Scientist: An exposed strand edge offers backbone hydrogen bonds, but a binder must satisfy them while fitting side chains against both greasy and charged neighbors. That is the problem on this beta-hydroxyacyl-ACP dehydratase from Actinomycetes.

The target is: MTLVDRVLEVVPGERIVAVKAVTGNEPWYARMPEDTPAEQLAYPPGLLIESWGQAAGILADLSHERPKGVLLLAGAADVEFHRPVLPGVLLKHRVRLVRFVRELVGFEGEILVDGEAVASIGQLTMAYRSDDVLRQSGPTGARSLPQESFADSRS

The starting minibinder, of 87 residues, is: GIRFSFFFFLDEDGRIRISVPDNPEDLRLLKEFLEEAFDLFILSGDDSPHFRYIKRLLRAVDERNPNYSDFRVYYDFFERFFRRRRR

In silico complex, binder last:
């Protein structure tokens, strides 16, 4: 599902500005009764993050030789939502590339409506991962031995 | 405003490690955000690798008790990753 309508600016290796209109006829709102009260129409924070992350993914793909695989969310820090977003607005995603090393890429930025921040993203990290990893499934009751993680990649 | 952080990683064996602050509210918020994305992908008929990842994250959140001590490890790793951009 694409949540970026248009790219306004791209500076590879540095930043992207992209927009997404929040409209009353998009799939999220199509599930709701037509008489849903306006105060219940706030665009969900999870979709704000997803939309912003798609803009970040475009920036990553244009900024370096793309590693093989799918770009997946690996973490976020200092994500803050300042006010609700209602239908009828244009989201402006401002994404700055902070660091891109091997398969890891980090971003920061904001989501704006009419020049005012509705959300701030202090850190968002994504990783390129192989498609094959996504095909694996295991029962939740099967214990996985602890695996080396981000901590063991320190130098 | 509401401020939160979360970290997770899909290892090479396909296992998902999830870490949130030692705060039940942050896990609830993470679950809510993943459910919102999942619902959109269902409504749109999306069957991409990204949708499959969201499904796996939700299953991991529902079926695992996150190890809160690991949060410090992931937080410190990503803080160093971001700090190295400062010049």
């Amino acid at each position: 599902m694409t949540l970026v309508d248009r790219v306004l600016e791209v500076v590879p290796g540095e930043r992207i500005v992209a927009v997404k209109a929040v409209t009353g006829n998009e799939p999220w709102y199509a599930r709701m009764p037509e008489d849903t009260p306006a105060e219940q129409l706030a665009y969900p924070p999870g979709l704000l993050i997803e939309s912003w992350g798609q803009a970040a993914g475009i920036l990553a793909d244009l900024s370096h030789e793309r590693p093989k695989g799918v770009l997946l969310l690996a973490g976020a820090a200092d994500v803050e939502f300042h006010r609700p977003v209602l239908p009828g607005v244009l989201l402006k995603h401002r994404v700055r590339l902070v660091r891109f090393v091997r398969e890891l890429v980090g971003f920061e930025g904001e989501i704006l409506v009419d020049g005012e921040a509705v959300a701030s993203i202090g850190q968002l990290t994504m990783a390129y991962r192989s498609d094959d990893v996504l095909r694996q499934s295991g029962p939740t009751g099967a214990r996985s031995l602890p695996q080396e993680s981000f901590a063991d990649s320190r130098s | 405003g509401i401020r939160f952080s979360f970290f997770f990683f899909l290892d090479e064996d396909g296992r998902i490690r999830i870490s949130v602050p030692d705060n039940p509210e942050d896990l609830r918020l993470l679950k809510e955000f993943l459910e919102e994305a999942f619902d959109l992908f269902i409504l749109s008929g999306d069957d991409s690798p990204h949708f499959r990842y969201i499904k796996r994250l939700l299953r991991a959140v529902d079926e695992r008790n996150p190890n809160y001590s690991d949060f410090r490890v992931y937080y410190d790793f990503f803080e160093r990753f971001f700090r190295r951009r400062r010049r």

Colleague: All structures and outcomes here are model predictions, so experiments might disagree. Mutated residues belong to the binder and their contact partners to the target. The incumbent is the best design so far.

Scientist: Take F6W, D46F and Y53L. Phe6 pairs with Ala76 and touches Leu73, Asp46 hydrogen-bonds to Met1's backbone, and Tyr53 bonds to Leu73's backbone beside Leu72 and Leu134. Is this mutant predicted to bind more strongly than the start?

Colleague: No, far more weakly, with no reliable placement. Tryptophan may crowd the strand, and the other replacements cannot make those side-chain hydrogen bonds, but the effects are inseparable.

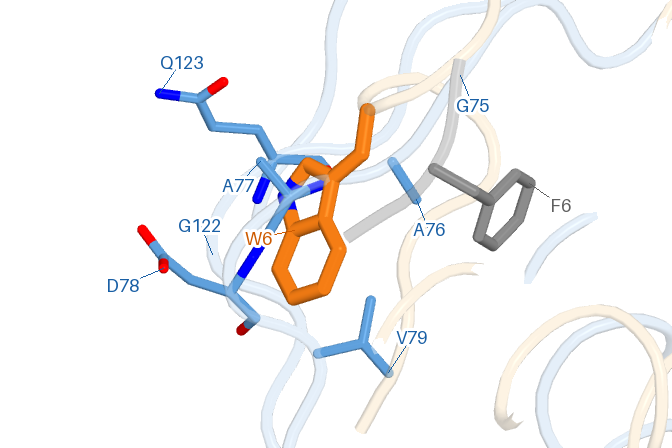
F6W laid onto the earlier design's pose near target Ala76 and Val79, with the old side chain gray, the new orange and target residues blue. Here and below, any dashes link polar atoms that lie close in one sampled model; the text goes by what most predictions agree on, which may be fewer bonds.

Scientist: Next, F8I and L27I. Phe8 touches Leu73 and pairs with Ala74; Leu27 has no lasting contact. Does the mutant retain less predicted affinity?

Colleague: No, it holds more and becomes the incumbent. Ile8 keeps those interactions and also nestles against Ala74, while Ile27 stays off the interface. Beta-branching suits strands, which may outweigh the loss of binder Leu10's hydrogen bond to Arg129.

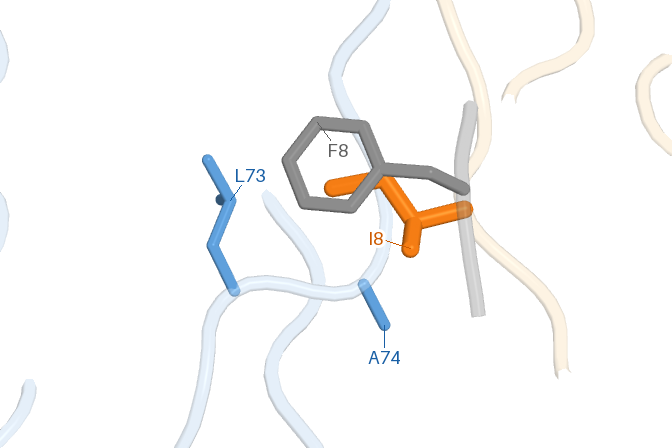
F8I beside target Leu73 and Ala74.

Scientist: In F33L, A37T and F78L, Phe33 starts against Pro45, Gly46 and Phe81, Ala37 grazes Leu47, and Phe78 meets Leu104 and Thr125. Where does the modelled binding stand?

Colleague: About level, so the incumbent stays. The binder shifts, Leu33 loses Phe81 and Leu78 only brushes Gln123. Thr37 reaches Glu50, perhaps compensating.

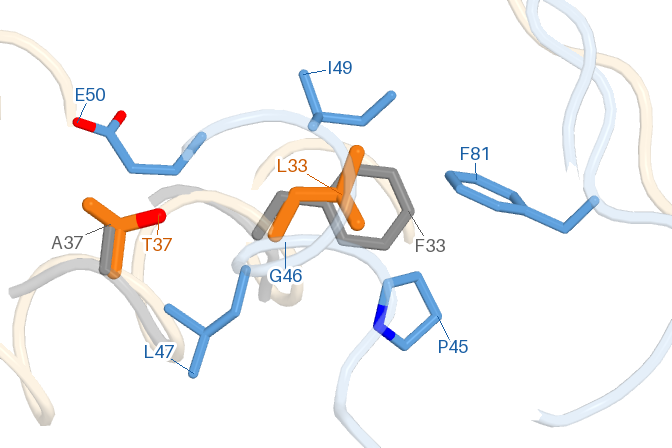
F33L and A37T near target Pro45, Gly46, Glu50 and Phe81.

Scientist: Consider G14Y, L43W, F78H and E79S. Gly14 has no steady partner, Leu43 touches Arg31, Phe78 is as before, and Glu79 hydrogen-bonds to Gln123. Is predicted binding stronger?

Colleague: No, weaker. Tyr14 reaches Val133, Trp43 keeps Arg31, and His78 hydrogen-bonds to Gln123 and Thr125, while Ser79 loses the Gln123 bond. The new polar contacts may not repay the cost of shedding water.

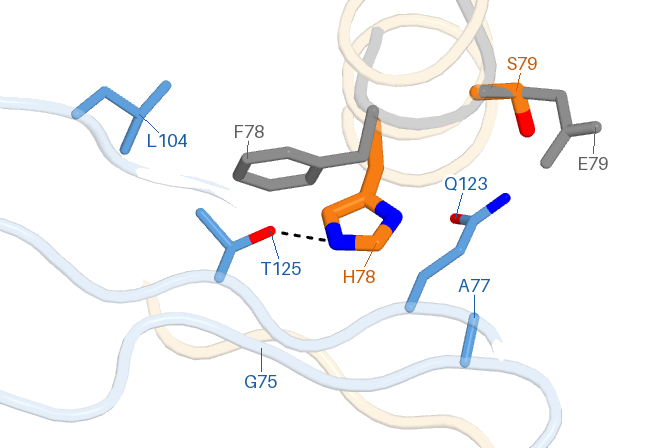
F78H and E79S near target Leu104, Gln123 and Thr125.

Scientist: Now F4I, R15N, L40A and F78Y. Phe4 pairs with and rests against Val79, Arg15 lacks a partner, and Leu40 touches Met1, Leu3, Trp28 and Leu47. Phe78 still meets Leu104 and Thr125. Is less affinity expected?

Colleague: No, more, and this becomes the incumbent. Ile4 keeps Val79 and adds a backbone bond to Asp78. Ala40 retains Met1 and Leu47, Tyr78 retains Thr125, and Asn15 stays clear. Better strand pairing is plausible, though no mutation is isolated.

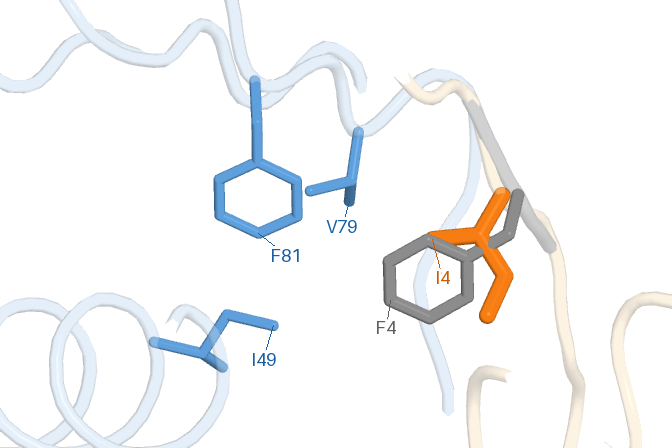
F4I near target Ile49, Val79 and Phe81.

Scientist: What about F51T, Y53E and F81W? Phe51 has no stable contact, Tyr53 lies against Leu72, Leu73 and Leu134, and binder Phe81 touches Arg99 and Val101. Where do predictions place it?

Colleague: Far behind, without a trustworthy bound arrangement. Putting a carboxylate among leucines is probably costly, and both Tyr53 replacements accompany large predicted losses, although neither comes alone.

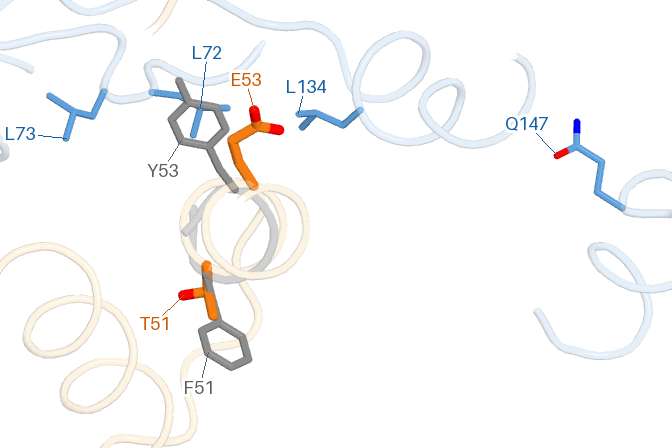
Y53E and F51T near target Leu72, Leu73 and Leu134.

Scientist: Then S5T, F7Y and A37L. Ser5 touches Ala77 and bonds to Asp78's backbone, Phe7 skims Ala74, Gly75 and Ala77, and Ala37 grazes Leu47. Is this a stronger binder in the model?

Colleague: Yes, and it takes over as incumbent. Thr5 preserves serine's interactions, Tyr7 also brushes Gln123, and Leu37 settles against Gly46 and Glu50. Threonine may steady the strand while leucine fills spare room.

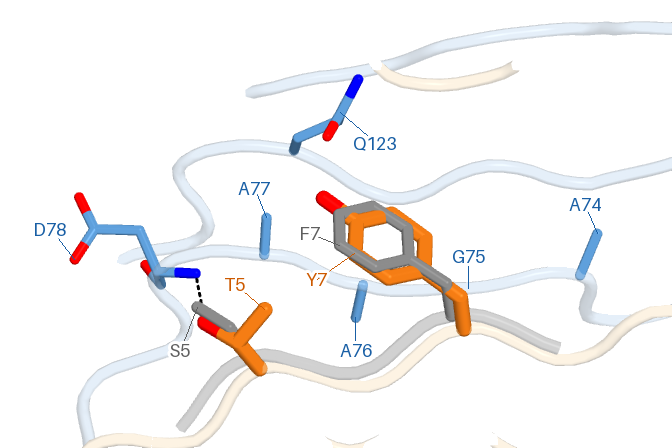
S5T and F7Y near target Ala74, Ala77, Asp78 and Gln123.

Scientist: T5W and Y7S replace that threonine at Ala77 and Asp78 and the lightly touching tyrosine. Does computed affinity fall?

Colleague: Yes, sharply. Trp5 touches both residues but loses the hydrogen bond, and Ser7 only skims Ala74 and Gly75. The binder moves, pulling its Ile4 off Val79. Bulk replacing the hydroxyl may disturb the strand.

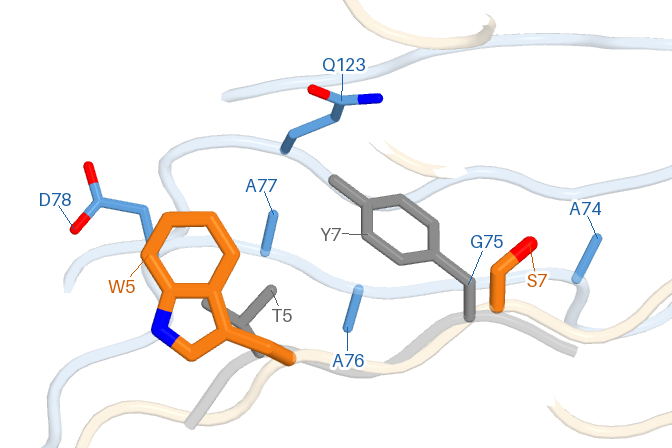
T5W and Y7S near target Gly75, Ala77 and Asp78.

Scientist: For L10F, F41Y and P49A, Leu10 touches Arg129 and Val133, Phe41 touches Met1, and Pro49 touches Leu134. How does predicted binding compare?

Colleague: Roughly level, so nothing carries forward. Phe10 keeps the same partners, Tyr41 adds a hydrogen bond to Glu50, and Ala49 moves to Val70. Binder Arg52 gains a salt bridge to Asp131 while binder Arg56 loses packing with Val133, so the changes may cancel.

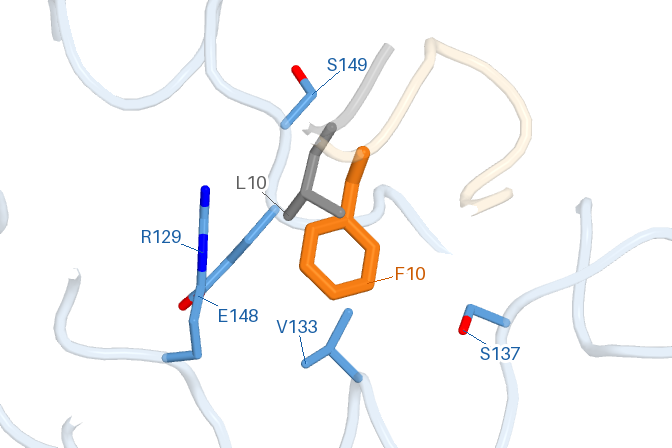
L10F beside target Arg129 and Val133.

Scientist: With I2R and H50R, Ile2 initially pairs with Phe81's backbone and His50 hardly reaches Glu50. Is stronger binding expected?

Colleague: No, about equivalent, and the incumbent remains. Arg50 forms a salt bridge with Glu50 and touches Val70, but the binder repositions and Arg2 loses the pairing, possibly offsetting that gain.

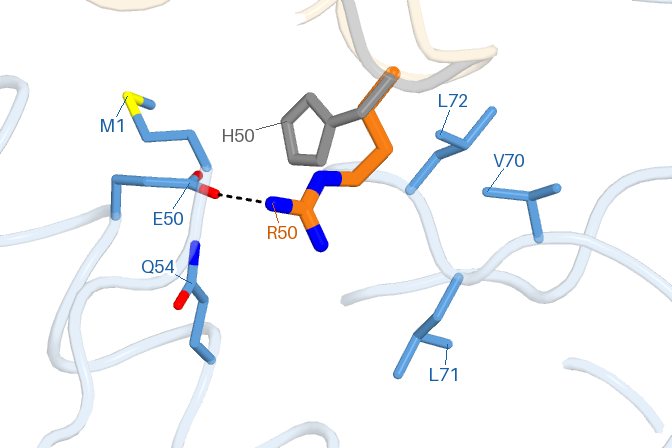
H50R near target Glu50 and Val70.

Scientist: Take T5S, F33I and F82L. Thr5 still meets Ala77 and Asp78, Phe33 covers Pro45, Gly46, Ile49 and Phe81, and Phe82 touches Gln123 and Thr125. Is less predicted affinity retained?

Colleague: Yes, less. Ser5 keeps its hydrogen bond but leaves Ala77, Ile33 holds only Gly46, and Leu82 only Gln123. Each side chain shrinks, so thinner packing overall is the likely cause.

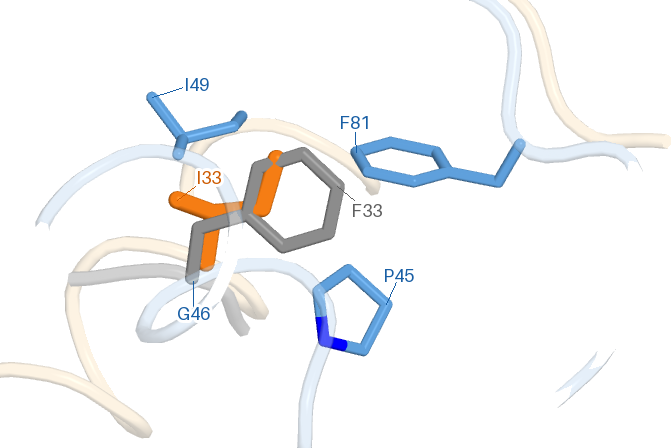
F33I near target Pro45, Gly46, Ile49 and Phe81.

Scientist: Next are R52Y, Y78K and F81D. Arg52 grazes Leu134, Tyr78 touches Thr125, and binder Phe81 leans on and backbone-bonds to Arg99. Where does modelled binding stand?

Colleague: About level, leaving the incumbent in place. The binder shifts, Tyr52 makes only glancing contacts, and Lys78 and Asp81 disengage. That suggests these two third-helix contacts are dispensable.

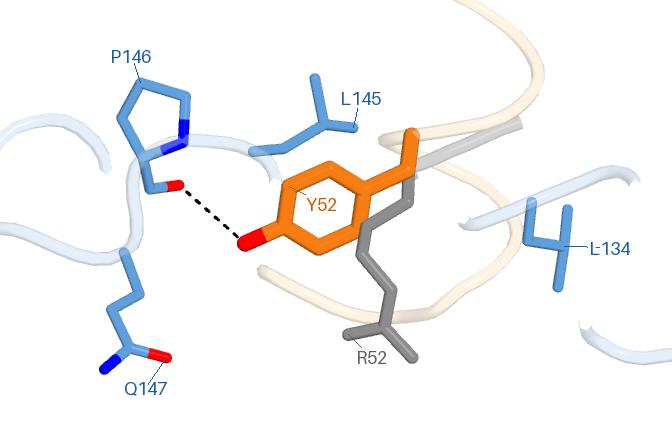
R52Y near target Leu134, Pro146 and Gln147.

Scientist: I4F and K55E change Ile4, which rests on Val79 and pairs with it and Asp78, and Lys55, which has no lasting partner. Is predicted binding stronger?

Colleague: No, weaker. Phe4 keeps the backbone bonds but turns to target Phe81, and neighboring binder Thr5 loses its bond to Asp78. Isoleucine probably fits better, though Glu55, still out of contact, could contribute through charge.

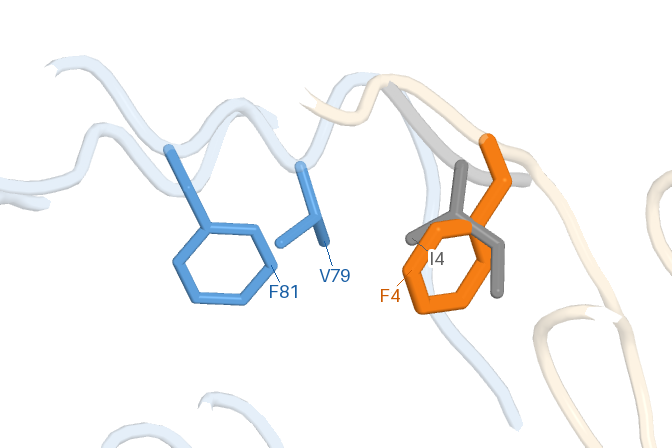
I4F beside target Val79 and Phe81.

Scientist: Consider A40R, F41Y, I54M and F82N. Ala40 touches Met1 and Leu47, Phe41 touches Met1, Ile54 lacks a partner, and Phe82 meets Gln123 and Thr125. Is less affinity expected?

Colleague: Yes, much less, despite hydrogen bonds from Arg40 to Met1's backbone, Tyr41 to Glu50 and Asn82 to Gln123. Met54 stays clear. The binder shifts, losing packing at Val79 and Trp28. A long, charged arginine may suit this greasy patch poorly.

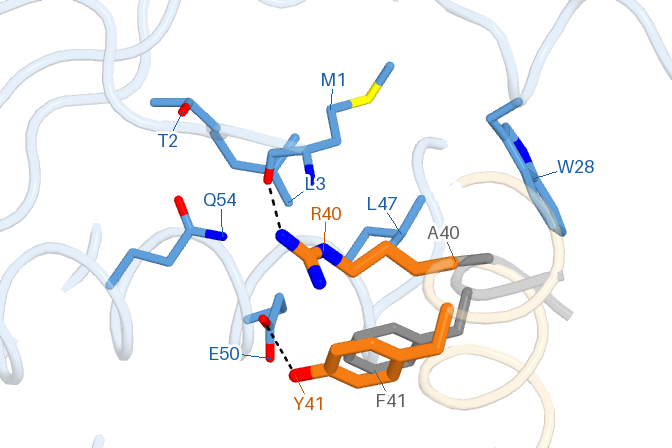
A40R and F41Y near target Met1, Leu47 and Glu50.

Scientist: In F38M, S44I, D47Q and R52Y, Phe38 starts against Phe150, Ser44 against Met1, Asp47 free and Arg52 grazing Leu134. Where does predicted binding land?

Colleague: Behind the incumbent. Ile44 adds Pro27, but Met38 loses Phe150, Gln47 stays free and Tyr52 remains peripheral. The binder moves and its Asp39 loses a salt bridge to Arg31. Those losses plausibly outweigh the added packing.

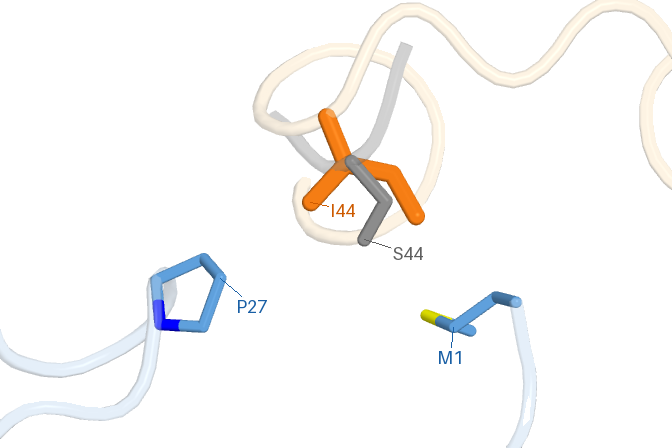
S44I beside target Met1 and Pro27.

Scientist: Take T5R, F41I, Y78V and R83D. Thr5 meets Ala77 and Asp78's backbone, Phe41 touches Met1, Tyr78 touches Thr125, and Arg83 has no steady contact. Is the mutant stronger in the model?

Colleague: No, far weaker. Arg5 forms a salt bridge with Asp78 but gives up threonine's interactions, and the binder shifts. Ile41 keeps Met1, Val78 only brushes Gln123 and Thr125, and Asp83 stays clear. As with tryptophan, a large residue at position 5 may unsettle the strand.

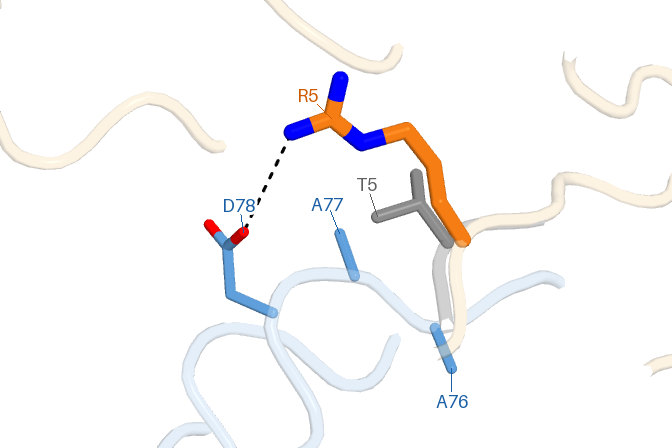
T5R near target Ala76, Ala77 and Asp78.

Scientist: Which design is best overall?

Colleague: The one combining F4I, S5T, F7Y, F8I, R15N, L27I, A37L, L40A and F78Y. It is predicted to bind far better than the start, with a confidently modelled interface.

Its sequence is: GIRITFYIFLDEDGNIRISVPDNPEDIRLLKEFLEELFDAFILSGDDSPHFRYIKRLLRAVDERNPNYSDFRVYYDFYERFFRRRRR

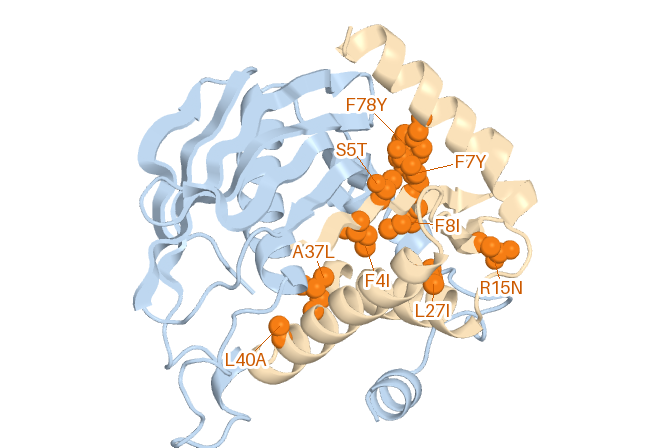
The whole final complex, with the target pale blue, the binder pale orange and side chains that differ from the start as orange spheres.

Scientist: What does this target want from a binder?

Colleague: The predictions favor a strand paired along the target's edge from Ala74 to Phe81, with beta-branched isoleucines at binder positions 4 and 8, a small hydroxyl-bearing threonine at 5, and Phe6 retained against Leu73.

On the helices, they favor Phe33 over target Pro45 and Gly46, Leu37 beside Glu50, a nonpolar residue at 40 near Met1, and Tyr53 among the target's leucines, bonding to Leu73's backbone. Binder Phe38 and Phe82 seem worth keeping, while positions 78 and 81 look more tolerant.

Since the mutations come in groups, individual preferences remain inferences. Still, the predictions argue against bulk at position 5, charge at 40 or 53, and new polar contacts that cost strand pairing or hydrophobic packing.